Scientist: The target is the dUMP-forming dCTP deaminase from Allisonella.

Target sequence: MILSGREIERHLGHEISIEPFVKSRLNPNSYNLTLADELMIYDNHELDMKKENTGHLIKIPKDGYLLKPNTLYLGRTHEYTRTDCFVPMLEGRSSIGRLGLFIHVTAGFGDVGFNGYWTLEMFCVQPIRIYAGVEICQIYFHTVLGEADKYTHGKYQNNKGIQPSLLYKDFEKK

Starting nanobody, numbered sequentially along the chain: DVQLQASGGGSVQAGGSLRLSCVASQNVSDLIYAGWYRQVPGSQRERVALIGRESILYAGSVEGRFTISRDNAKNSIYLQMNNLKPEDSAVYYCRAFDSKIYWGQGTQVTVSS

All the structures and binding outcomes we discuss are computed, not measured.

Would E54K, in the binder's CDR2, make it bind any differently from the starting design?

Colleague: Yes, far more weakly, by prediction. Binder E54 rests against target P20 and hydrogen-bonds to target H78, while its backbone bonds to target E19. With lysine, no reliable bound structure emerges. Lysine reverses the charge and cannot accept a hydrogen bond, so it may be a poor partner for H78. The starting design remains our template, the best so far.

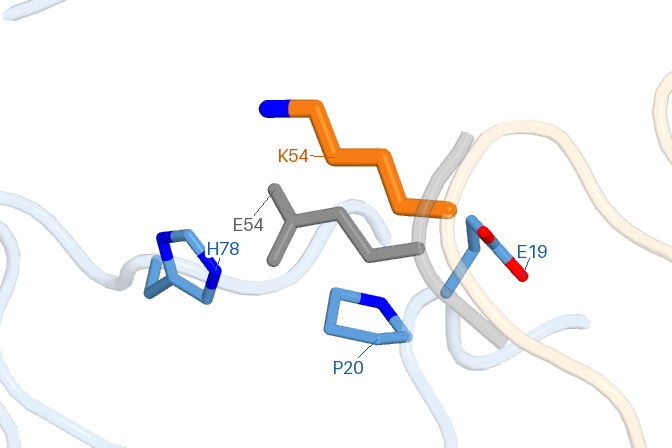
E54K beside target E19, P20 and H78, with the old side chain gray, the new one orange and target residues blue. Each close-up shows one of several predicted models, with close polar atoms joined by dashes; some don't hold up in repeat predictions, and the text doesn't count them.

Scientist: If L57Y went into CDR2, would the complex be more or less stable?

Colleague: More stable, as modelled. The leucine touches only target L12. Tyrosine keeps that contact, also lies against target E9 and F21, and hydrogen-bonds to E9. Binder L50 picks up a contact with L12 too. Tyrosine probably suits this mixed patch because it offers a ring to the hydrophobic residues and a hydroxyl to the acidic one. L57Y joins the template.

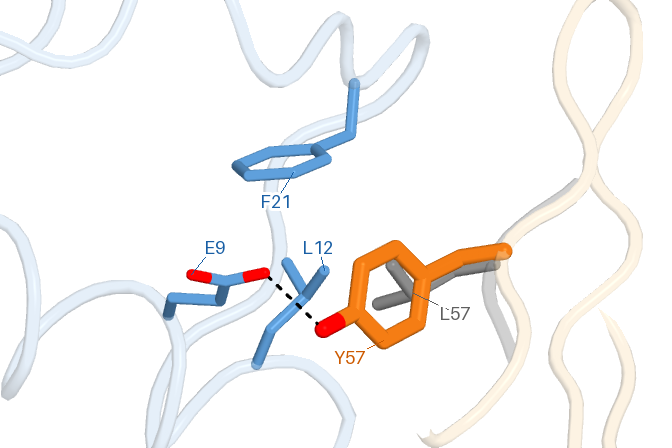
L57Y with target E9, L12 and F21.

Scientist: How would you categorise L50Y with G52N, both in CDR2: affinity-enhancing, affinity-reducing or neutral?

Colleague: Strongly affinity-reducing, in the prediction. In the template, binder L50 sits against target L12 and G13, and binder G52 just grazes target E19. The variant has no dependable placement on the target. Both changes add bulk, so crowding is plausible, but either could be responsible. Neither is kept.

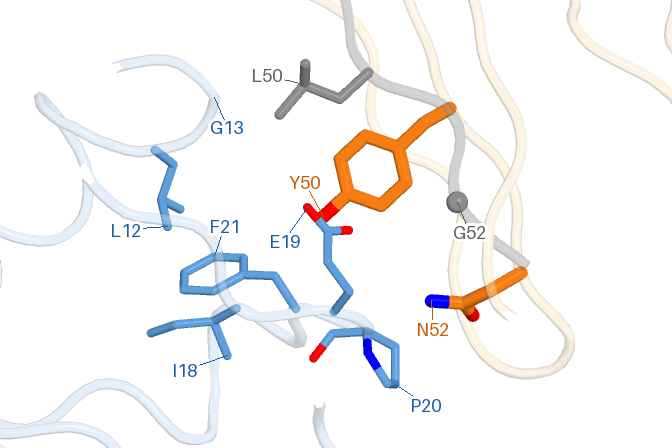
L50Y and G52N near target L12, G13 and the stretch from I18 to F21.

Scientist: Does Y33W in CDR1, together with F97L in CDR3, cost us anything in binding?

Colleague: No, the variant is predicted to gain binding. Binder Y33 lies against target S17 and hydrogen-bonds to it. Tryptophan still bonds to S17, but its broader ring leans on target G13, where the lack of a side chain leaves backbone accessible. Leucine at 97 meets target Y80 and R82, as phenylalanine does. Binder R53 also recovers a hydrogen bond to target Y117 seen in the starting design. The credit can't be divided between the changes, and both enter the template.

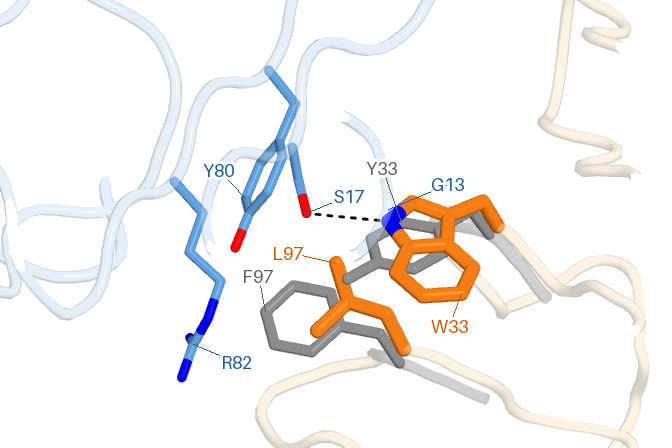
Y33W and F97L with target G13, S17, Y80 and R82.

Scientist: Would E54R leave the binder holding the target any differently from this template?

Colleague: Yes, predicted binding is much weaker. The glutamate's contacts with target E19, P20 and H78 give way to an uncertain arrangement. Like lysine, arginine is long and positive, and it donates hydrogen bonds where glutamate accepts them. That may again be a mismatch with H78. We keep E54.

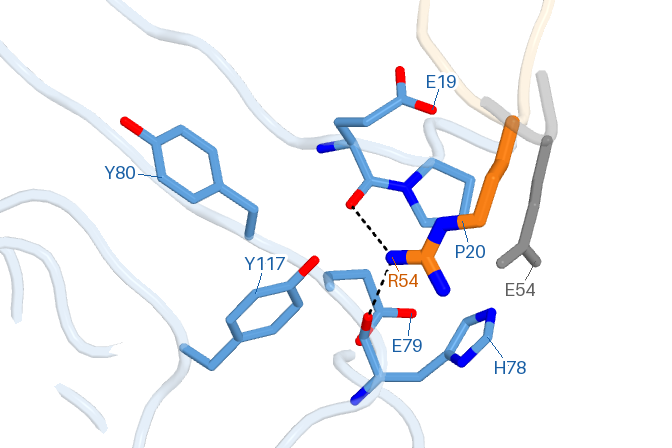
E54R among target E19, P20, H78, E79, Y80 and Y117.

Scientist: With S55N in CDR2, is the complex more or less stable?

Colleague: Far less stable, as computed. Binder S55 hydrogen-bonds to target E19 through both backbone and side chain, bonds to the backbone of target F21, and nestles against P20 and F21. Asparagine yields no convincing complex. It is polar too, but its larger amide probably cannot reproduce the geometry of a small hydroxyl so close to the target's backbone. Serine stays.

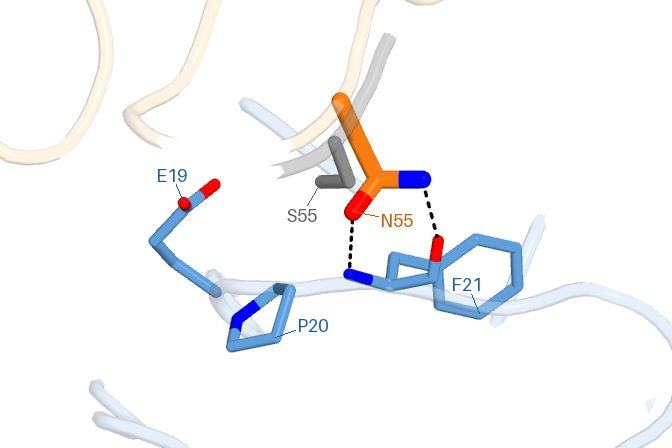
S55N with target E19, P20 and F21.

Scientist: Is R53Y, also in CDR2, affinity-enhancing, affinity-reducing or neutral?

Colleague: Affinity-reducing, by prediction. Binder R53 bonds to target E19 through its backbone and to target Y117 through its side chain. Tyrosine preserves the backbone bond but loses the one to Y117. Arginine's flexible reach and several donor groups probably serve better here than a rigid ring, so the template keeps it.

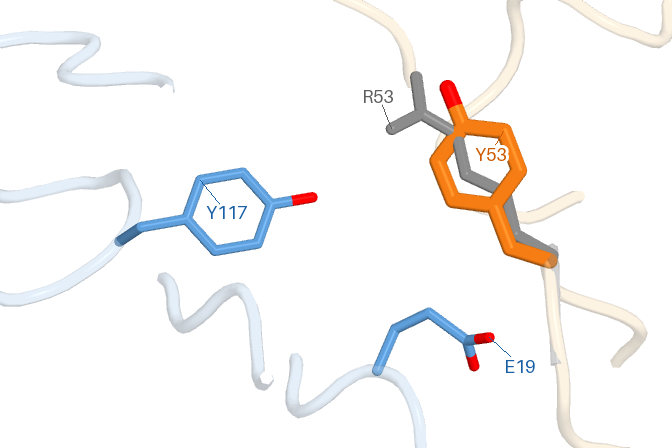
R53Y with target E19 and Y117.

Scientist: Do G52R and Y57H together cost any binding?

Colleague: Yes, a great deal of predicted binding is lost, and the binder's position becomes uncertain. Arginine puts a long side chain where glycine has none, beside target E19. Histidine is shorter than tyrosine and may fail to span target E9, L12 and F21. Either could do the damage, and the template takes neither.

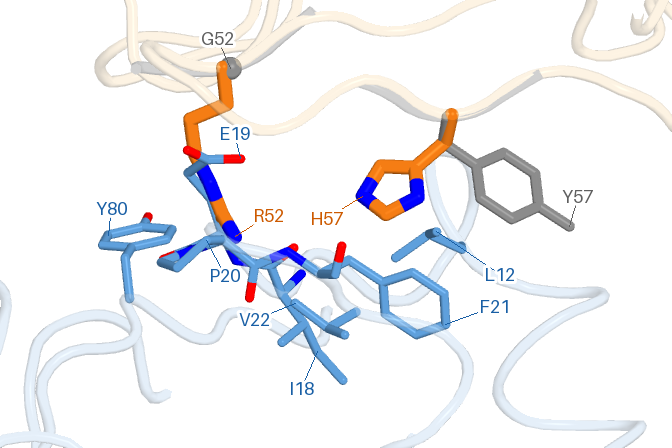
G52R and Y57H laid onto the template's pose, near target L12, I18 through V22, and Y80.

Scientist: Would I32V in CDR1, combined with S55T, alter how the binder binds?

Colleague: Yes, it is expected to bind far more weakly, with no trustworthy pose. Valine removes a carbon from binder I32, which contacts target E19 and Y80. Threonine keeps the hydroxyl at 55 but adds a methyl close to target P20 and F21. A cramped site would fit the S55N result, although I32V could contribute as well. The template is unchanged.

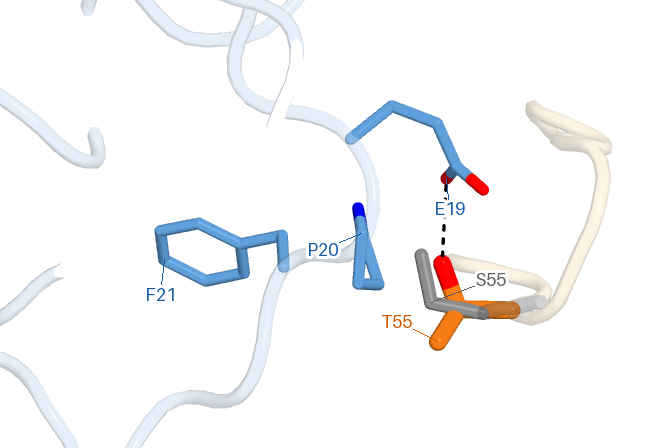
S55T with target E19, P20 and F21.

Scientist: If D98E went into CDR3, would the complex gain or lose stability?

Colleague: It is modelled as about equally stable. Binder D98 only brushes target Y80, and glutamate makes no lasting contact. The charge is the same and the position is peripheral, which probably explains why an extra carbon matters so little. The template retains D98.

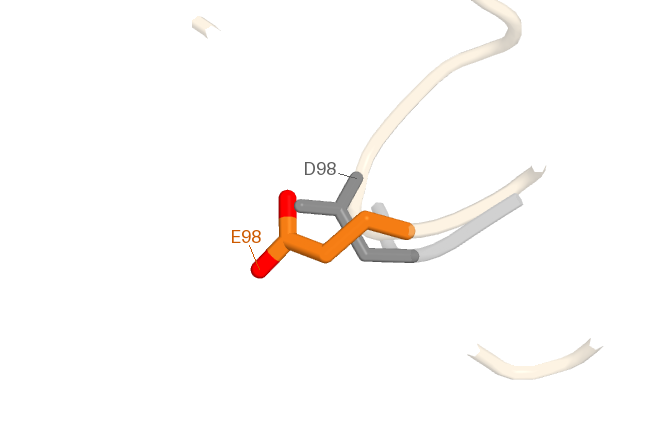
D98E, with no target residue close enough to be drawn.

Scientist: How would you classify G52R paired with Y57E?

Colleague: As heavily affinity-reducing, by prediction, with no credible docking. Glutamate at 57 gives up the ring that covers target L12 and F21, and would bring a negative charge toward target E9. But G52R is present again, and crowding near target E19 could be enough by itself. Neither is carried forward.

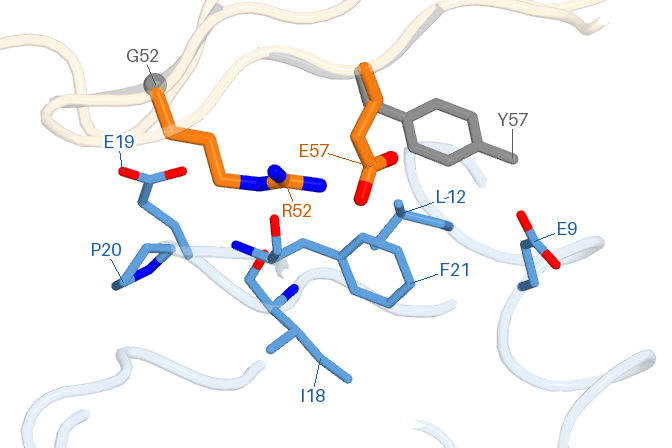
G52R and Y57E laid onto the template's pose, near target E9, L12 and I18 through F21.

Scientist: Is there a binding cost to L97P in CDR3?

Colleague: Yes, predicted binding is lost. Binder L97 lies against target Y80 and R82, whereas proline leaves Y80 and scarcely reaches R82. The bond from binder R53 to target Y117 disappears too. Proline is compact and constrains the backbone, so it may both cover less surface and reshape the loop. Leucine stays.

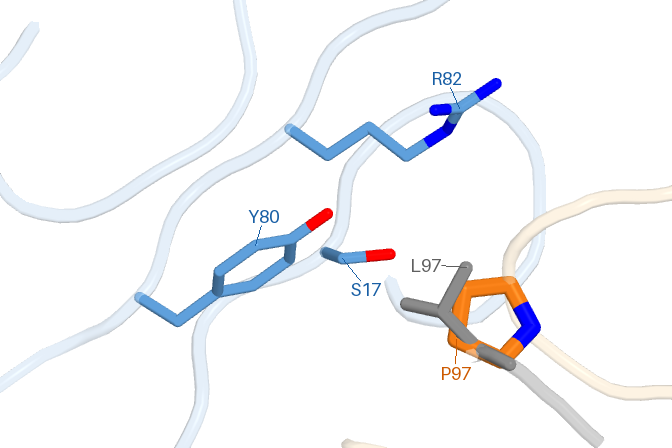
L97P with target S17, Y80 and R82.

Scientist: Would Y57R on its own bind any differently from the template?

Colleague: Yes, much more weakly in the model. Arginine forms a salt bridge with target E9 and still touches L12, but gives up F21. Binder framework residue R47 loses its hydrogen bond to the E9 backbone, and binder L50 loses contact with target L12 and G13. The ring seems to help seat this whole patch, and a favorable charge pair does not make up for it. We keep Y57.

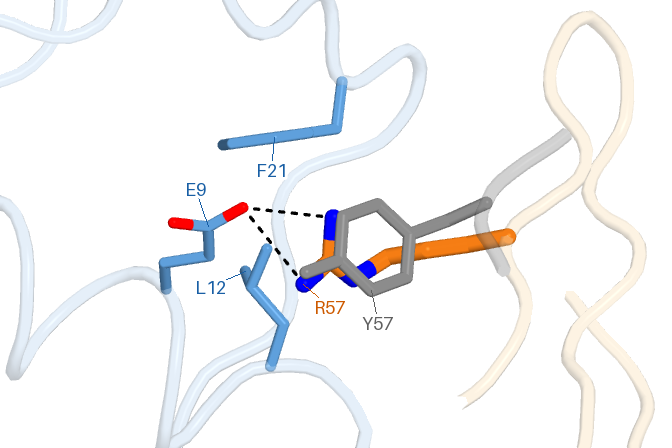
Y57R with target E9, L12 and F21.

Scientist: With G52Q in CDR2 and S99P in CDR3, is the complex more or less stable?

Colleague: Much less stable, as predicted, and no clear binding arrangement is found. Binder G52 and S99 make only glancing contact with target E19 and R82 respectively, so lost contacts explain little. Glutamine may crowd CDR2, or proline may distort CDR3. Every variant replacing G52 has fared badly, but each carries a second change, so the need for glycine is unproven. The template stands.

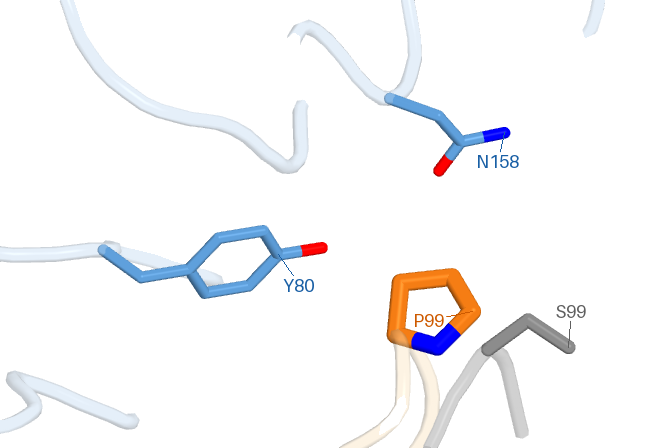
S99P near target Y80 and N158.

Scientist: And is E54V affinity-enhancing, affinity-reducing or neutral?

Colleague: Sharply affinity-reducing, as computed, with no well-defined complex. Valine's side chain cannot hydrogen-bond to target H78, and its branching may disturb the fit against target E19 and P20. Since it is uncharged, positive charge alone cannot explain the losses at 54. More likely, all three replacements lack what glutamate supplies, an acidic hydrogen-bond acceptor of suitable length. E54 stays.

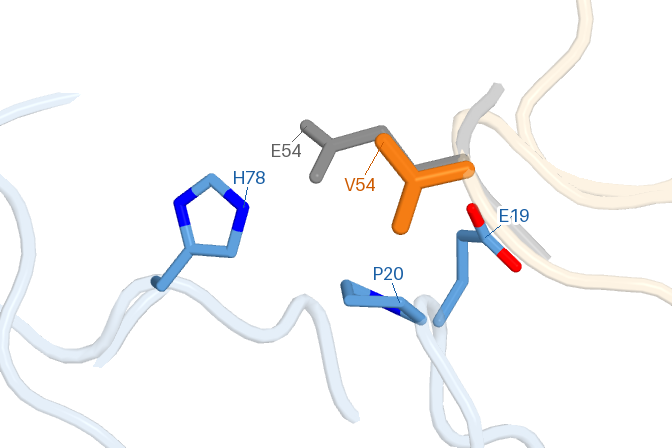
E54V laid onto the template's pose, with target E19, P20 and H78.

Scientist: Which design is best overall?

Colleague: The template carrying Y33W, L57Y and F97L. It is predicted to bind far better than the starting design, though its modelled interface is only moderately certain.

Final sequence: DVQLQASGGGSVQAGGSLRLSCVASQNVSDLIWAGWYRQVPGSQRERVALIGRESIYYAGSVEGRFTISRDNAKNSIYLQMNNLKPEDSAVYYCRALDSKIYWGQGTQVTVSS

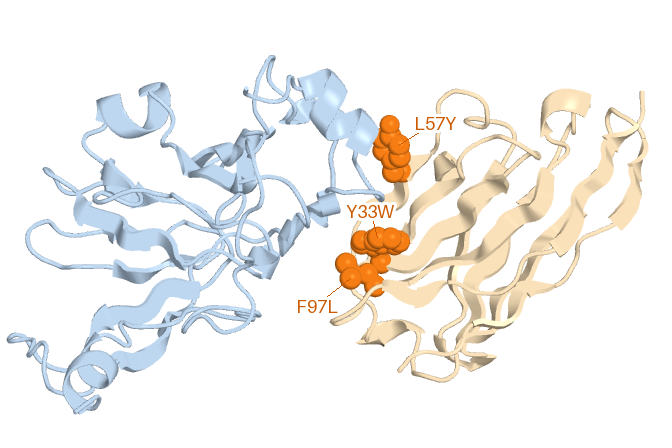
The whole final complex, with the target pale blue, the binder pale orange and the side chains that differ from the start as orange spheres.

Scientist: So what does this target want from a binder?

Colleague: The predictions favor a closely fitted CDR2. Binder residues 53 to 55 make backbone bonds to target E19, with arginine at 53 reaching Y117, glutamate at 54 meeting H78, and a small serine at 55 bonding to E19 and the F21 backbone. At 57 they favor tyrosine, which bonds to target E9 while covering L12 and F21.

They also favor, as a pair, tryptophan at 33 against target G13 and S17, and leucine at 97 against target Y80 and R82. Binder I32 and L50 add hydrophobic contact. Binder Y37, R47 and R95 bond to the target's backbone at E9, L12 and G13, though no variant tests them.

The predictions argue against lysine, arginine or valine at 54, a larger residue at 55, tyrosine at 53, proline at 97, and trading the ring at 57 for a salt bridge. Less firmly, they favor leaving glycine at 52.